# Nanobody mutations at a helical site on an RNase H-like domain

The target was a reverse transcriptase RNase H-like domain-containing protein, and the sequence used may represent a single domain of it. The site lay on helices presenting aliphatic and aromatic side chains alongside charged and polar ones.

Target sequence: MNKTCILRTDASNDGIGAVLMQEHDGKPYPVSYGSKKLTAAERNYSTVEKECLAIVWGVKKFELYQQGVPFVLQTDHHPLNYLNSAKFVNTCVMRWAMYLQNFNMRLEYIKGSQNVGADNMSRVV

Starting nanobody: QLQLVESGGGLVQAGGSMRLSCAASRNIDDYEMGWHRQAPGKQRELVAKIFNTKTAYADSVKGRFTISRDNTKNTVYLQMNSLKVEDTAVYYCAATPLFSIEEYWGQGTQVTVSS

Co-folded model of the target and the binder:
Amino acid sequence: MNKTCILRTDASNDGIGAVLMQEHDGKPYPVSYGSKKLTAAERNYSTVEKECLAIVWGVKKFELYQQGVPFVLQTDHHPLNYLNSAKFVNTCVMRWAMYLQNFNMRLEYIKGSQNVGADNMSRVV
Amino acid sequence: QLQLVESGGGLVQAGGSMRLSCAASRNIDDYEMGWHRQAPGKQRELVAKIFNTKTAYADSVKGRFTISRDNTKNTVYLQMNSLKVEDTAVYYCAATPLFSIEEYWGQGTQVTVSS
Repeated sequence: MNKTCILRTDASNDGIGAVLMQEHDGKPYPVSYGSKKLTAAERNYSTVEKECLAIVWGVKKFELYQQGVPFVLQTDHHPLNYLNSAKFVNTCVMRWAMYLQNFNMRLEYIKGSQNVGADNMSRVV
Repeated sequence: QLQLVESGGGLVQAGGSMRLSCAASRNIDDYEMGWHRQAPGKQRELVAKIFNTKTAYADSVKGRFTISRDNTKNTVYLQMNSLKVEDTAVYYCAATPLFSIEEYWGQGTQVTVSS
């Protein structure tokens, strides 16, 4: 069974990064990378909002690989379920949550040492 | 800029049905689309919204109204069933990009429900 689609995301003060990975024989391999420099408005987002933006942007960036296919979203930030449980003052976050509901994904926490690719992409912007 | 044009409004008897359409001037895949309404003397309120296949409704219309979209026509619909006099309002189509707070609005279409 090829359980193959993994998306790793991270945010920094300057940018967001995403790494699309595919699992082969239990080992993840990178397939594609993405990064985006934060706009002036996005730089003013809270740390948690920037983390949420990285998730939504990463899913949108790679959505053609993930439409109708189960995938794992991995991040090294805690709590992993902010998008589903936070009280939203920002209507952007509510819209992001609604968009993400269109995908079949499972959230998984990983150590920062395992998320170096996404972290690096968030900082090279 | 994204332009939105509503159609399908008019006069209908209570208990009747009506379908509103919102034609977008360009592709709407990256937009949350919605219907809002404003009755005389009241504030504009959300009626329904849709992003891809996921929908949400105001409690007052849940079970009676259905929002849907046809991406091949860049069009969003509001099917309104079991209409009540209190559904009388100007109905507005709205679009908001996934990564922006900028909202785009149509000019509205009048729906009048008579008893």

Both chains were numbered sequentially, without an antibody numbering scheme, and all mutations were in the binder. The structures and the changes in binding were computational predictions, and none was checked by measurement.

## CDR2 and CDR3 against the helices

T53R in CDR2 sent predicted binding far below that of the starting design, the initial running best. Binder T53 had hydrogen bonded to target N102, both through the backbone and by a separate bond. The candidate could not be placed reliably on the target, leaving the cause of the loss unresolved.

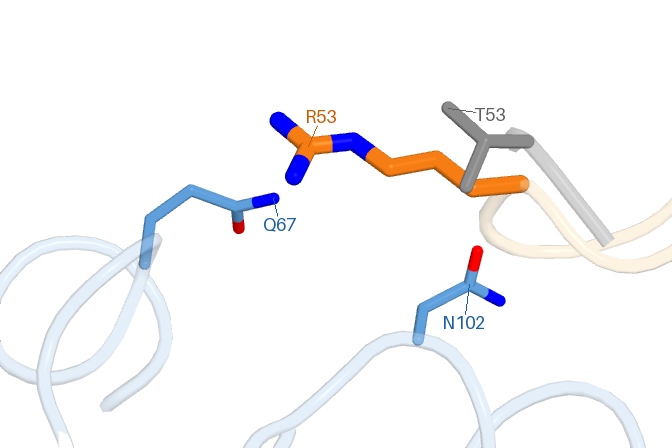
T53R overlaid on the earlier pose near target Q67 and N102, with the old side chain gray, the new one orange and target residues blue. In every panel, a dashed line is a polar contact in that particular model; the text counts only contacts that most of the models share.

Much weaker binding was computed for T55M. This CDR2 threonine had only grazed target M98, and no dependable complex emerged with methionine. So marginal a contact did not explain so large a drop.

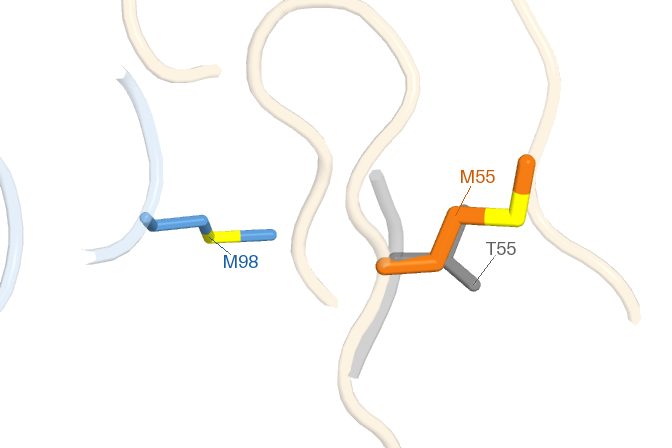
T55M overlaid on the earlier pose beside target M98.

With L98M in CDR3, binding was expected to fall sharply relative to the running best. Binder L98 had nestled against target V56, K60, W96 and Y99, with backbone hydrogen bonds to target R95 and W96. The candidate's placement was uncertain, suggesting that a flexible, unbranched side chain could not replace leucine's shape despite also being hydrophobic.

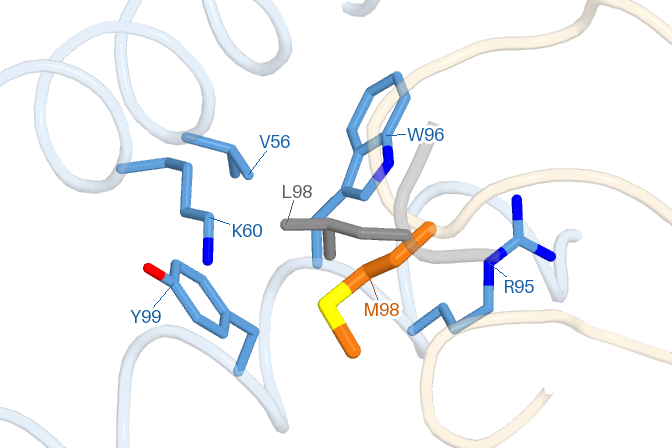
L98M among target V56, K60, R95, W96 and Y99.

Evaluation of I50M in CDR2 showed that it badly hurt predicted binding. Binder I50 had made only glancing contact with target M98, and the candidate had no well-defined binding mode. Isoleucine may have supported the loop's conformation, but the contacts offered no explanation.

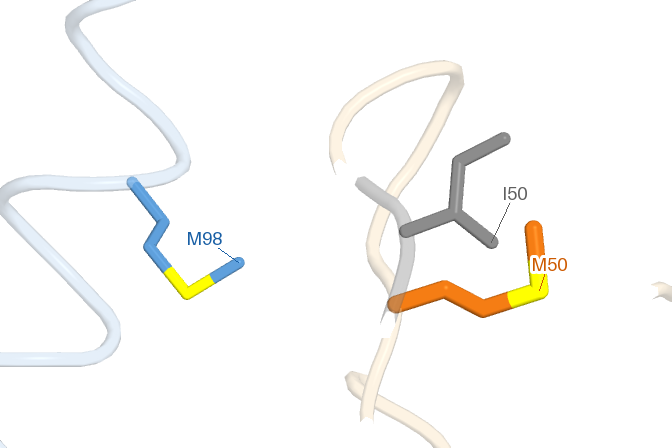
I50M near target M98.

N52D+F99Y left modelled binding far below the running best. Binder N52 had rested against target N102, while binder F99 in CDR3 had covered target L53, V56, W57 and K60. The mutations added a negative charge at the first position and a hydroxyl facing a largely nonpolar patch at the second. No reliable complex resulted, and either could have been responsible.

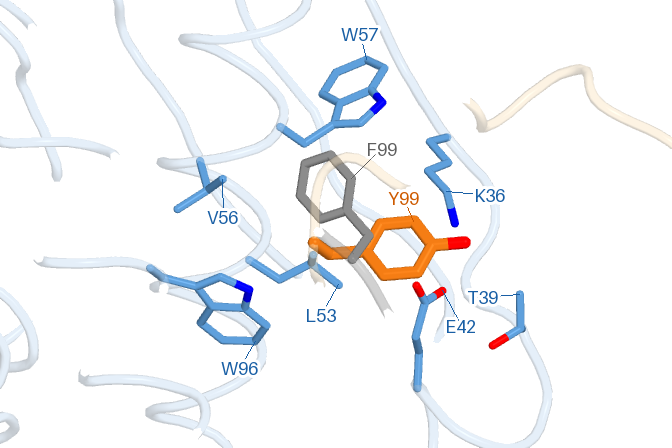
F99Y with target K36, T39, E42, L53, V56, W57 and W96.

Tighter binding was computed for F51I in CDR2, which became the running best. Binder F51 had lain against target R95, M98 and Y99. Isoleucine gave up the R95 contact but kept the others, along with the backbone hydrogen bond to target N102. In CDR1, binder D29 gained a salt bridge to target K60 while approaching the similarly charged target E63. The smaller, branched side chain may have let the loops settle more comfortably.

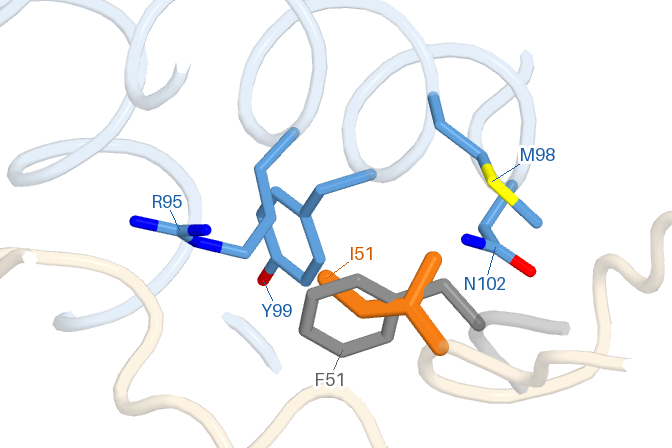
F51I with target R95, M98, Y99 and N102.

Once K49F was added to the F51I design, binding was expected to decrease greatly. Binder K49 in CDR2 had leaned on target M98. Although phenylalanine often pairs well with methionine, no trustworthy arrangement was found, perhaps because a rigid ring could not fit where the flexible lysine had.

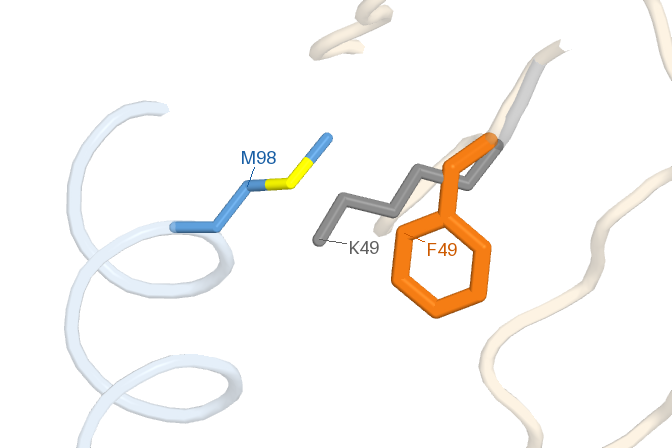
K49F overlaid on the earlier pose beside target M98.

F99N was evaluated and severely impaired predicted binding. The ring of binder F99 had spanned target L53, V56, W57 and K60, whereas the asparagine candidate could not be positioned with confidence. A short polar amide was probably a poor cover for this hydrophobic surface.

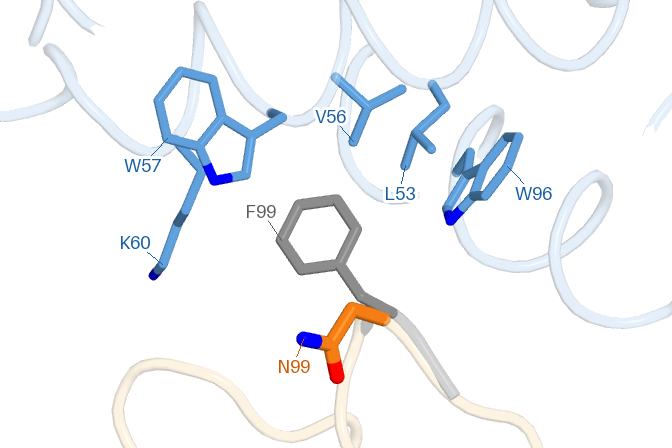
F99N overlaid on the earlier pose with target L53, V56, W57, K60 and W96.

L98I brought predicted binding steeply down from the running best. There, binder L98 had contacted target V56, K60, R95, W96 and Y99, with a backbone hydrogen bond to W96. Isoleucine, like methionine, yielded no convincing complex. Since it differs from leucine only in branching, the position appeared sensitive to exact shape.

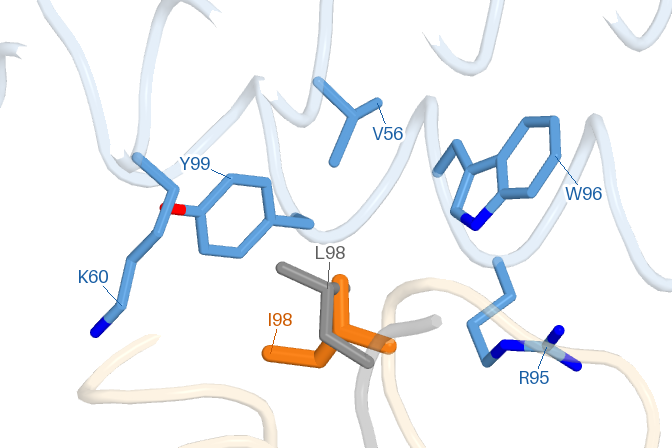
L98I among target V56, K60, R95, W96 and Y99.

## CDR1, the CDR2 flank and the CDR3 loop

For D29S+K54R, the calculation gave much weaker binding. Binder S29 kept the backbone hydrogen bond to target K60 but lost both the salt bridge to it and the unfavorable proximity of charges at target E63. Binder R54 retained lysine's packing against target M98 and Q101 and the backbone hydrogen bond to target N102, but lost its packing against N102. The effects of the two mutations could not be separated.

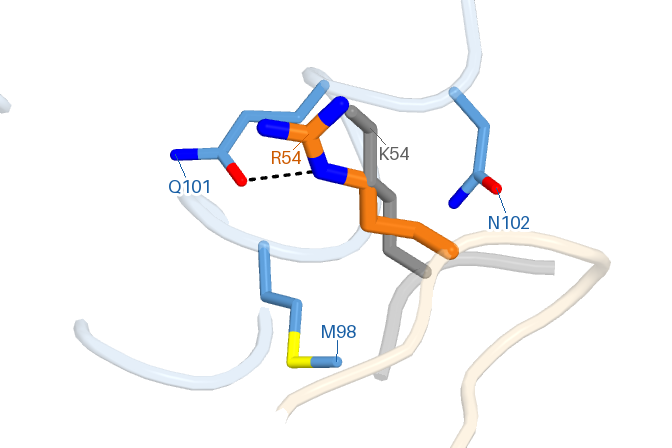
K54R with target M98, Q101 and N102.

With P97G in CDR3, binding was expected to drop far below the running best. Binder P97 had formed a backbone hydrogen bond to target R95, and the glycine candidate had no dependable placement. Glycine can make the same bond, so the loss of proline's rigidity, which may have oriented binder L98 and F99, was a plausible cause.

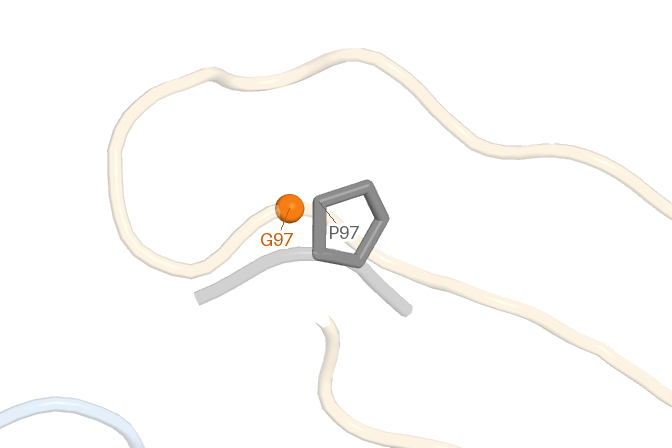
P97G, with no target residue close enough to be drawn.

When evaluated, F99Y+S100F greatly harmed predicted binding. Binder F99 had occupied the patch around target V56 and W57, and binder S100 had made a backbone hydrogen bond to target R95. Their replacements could not be located reliably. Both candidates carrying F99Y had now fared poorly, casting suspicion on the hydroxyl, although neither isolated it.

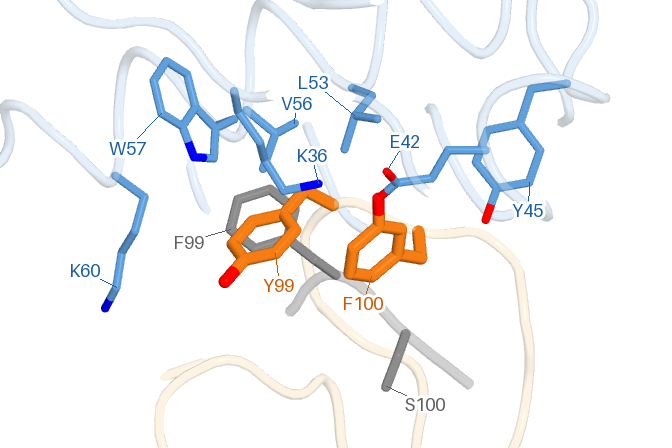
F99Y+S100F with target K36, E42, Y45, L53, V56, W57 and K60.

D29W+F99V lowered modelled binding relative to the running best. Binder W29 exchanged aspartate's bonds to target K60 for packing against target E63, Y99, N102 and F103. Binder V99 touched target V56 and Y99 but no longer reached L53, W57 or K60.

The nanobody also shifted. Binder D30 met target Y99 and neared the negative charge of target E63, and binder E32 formed a salt bridge with target R95. Binder K49 left target M98, while binder I51 lost its contact with target Y99 and its hydrogen bond to target N102. The new contacts apparently did not repay those lost.

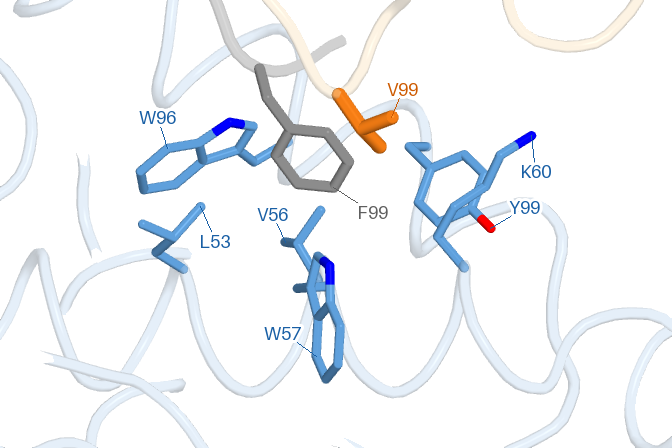
F99V with target L53, V56, W57, K60, W96 and Y99.

## The polar borders of the site

Tighter binding was computed for N52R, which joined F51I in the running best. Binder N52 had contacted only target N102. The longer arginine kept that contact, lay against target Y99 and formed a salt bridge with target E63, gains that seemingly outweighed its closeness to the positive target K60. Elsewhere, binder L98 regained a backbone hydrogen bond to target R95, and binder D29 lost both its salt bridge to target K60 and its repulsive approach to target E63.

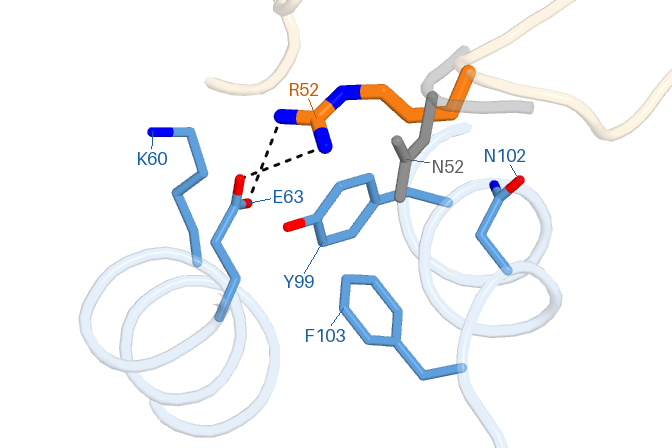
N52R with target K60, E63, Y99, N102 and F103.

With S100F alone added to this design, binding was expected to decrease. Binder F100 preserved serine's backbone hydrogen bond to target R95, but its ring found no packing partner. Binder A56 gained contact with target M98, while binder L98 stopped packing against target W96, suggesting that the added bulk disturbed the seating of CDR3.

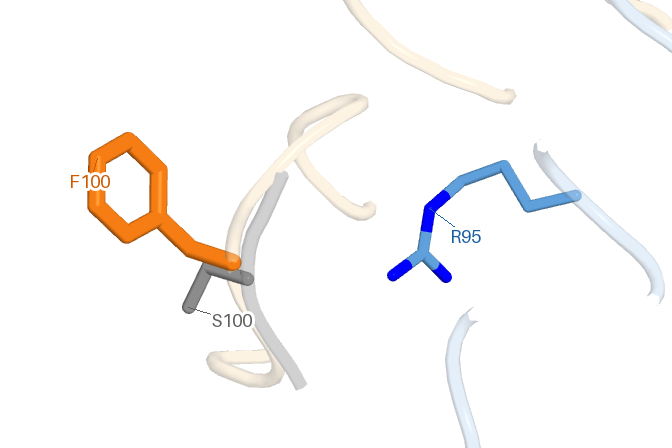
S100F beside target R95.

T53R+I101D was evaluated and helped predicted binding, so both mutations were carried forward. Binder I101 in CDR3 had only brushed target C92 and R95, whereas aspartate formed a salt bridge with R95. Binder R53 kept the backbone hydrogen bond to target N102 but lost threonine's additional one. The salt bridge was a plausible source of the gain, but I101D was never assessed alone. T53R had fared very poorly in the starting design, so its effect may have depended on the accompanying mutations.

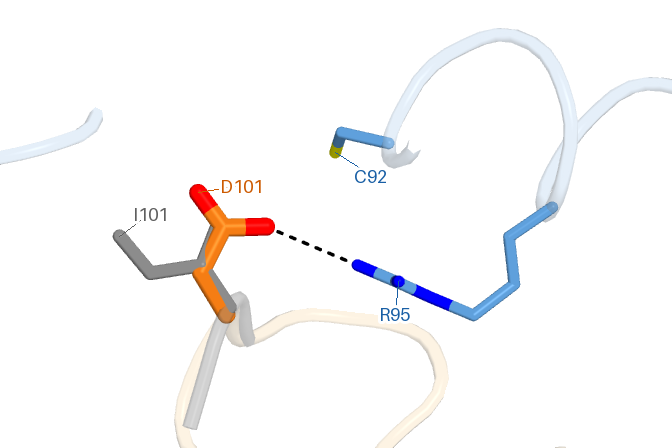
I101D with target C92 and R95.

## The interface as a whole

The best design overall was F51I+N52R+T53R+I101D. It had a confidently modelled interface and was predicted to bind far better than the starting nanobody.

Final nanobody: QLQLVESGGGLVQAGGSMRLSCAASRNIDDYEMGWHRQAPGKQRELVAKIIRRKTAYADSVKGRFTISRDNTKNTVYLQMNSLKVEDTAVYYCAATPLFSDEEYWGQGTQVTVSS

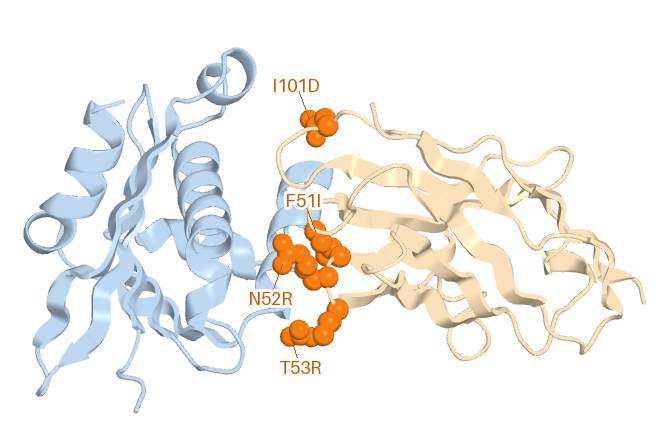
The whole final complex, with the target pale blue, the binder pale orange and the side chains of F51I+N52R+T53R+I101D as orange spheres.

The predictions favored a closely fitted hydrophobic core in CDR3: binder L98 against target V56, W96 and Y99, and binder F99 across target L53, V56, W57 and K60, preceded by proline at 97. In CDR2 they favored isoleucine over phenylalanine at 51, facing target M98 and Y99, with backbone hydrogen bonds from binder positions 51, 53 and 54 to target N102. Complementary charges surrounded this core, pairing binder D30 with target K60, binder R52 with target E63 and binder D101 with target R95.

The predictions disfavored reshaping binder L98, making position 97 flexible, and placing aromatic bulk at 49 or 100 or methionine at 50 or 55. Every candidate with a smaller or more polar residue at binder position 99 was also expected to bind more weakly, making phenylalanine the side chain to keep there.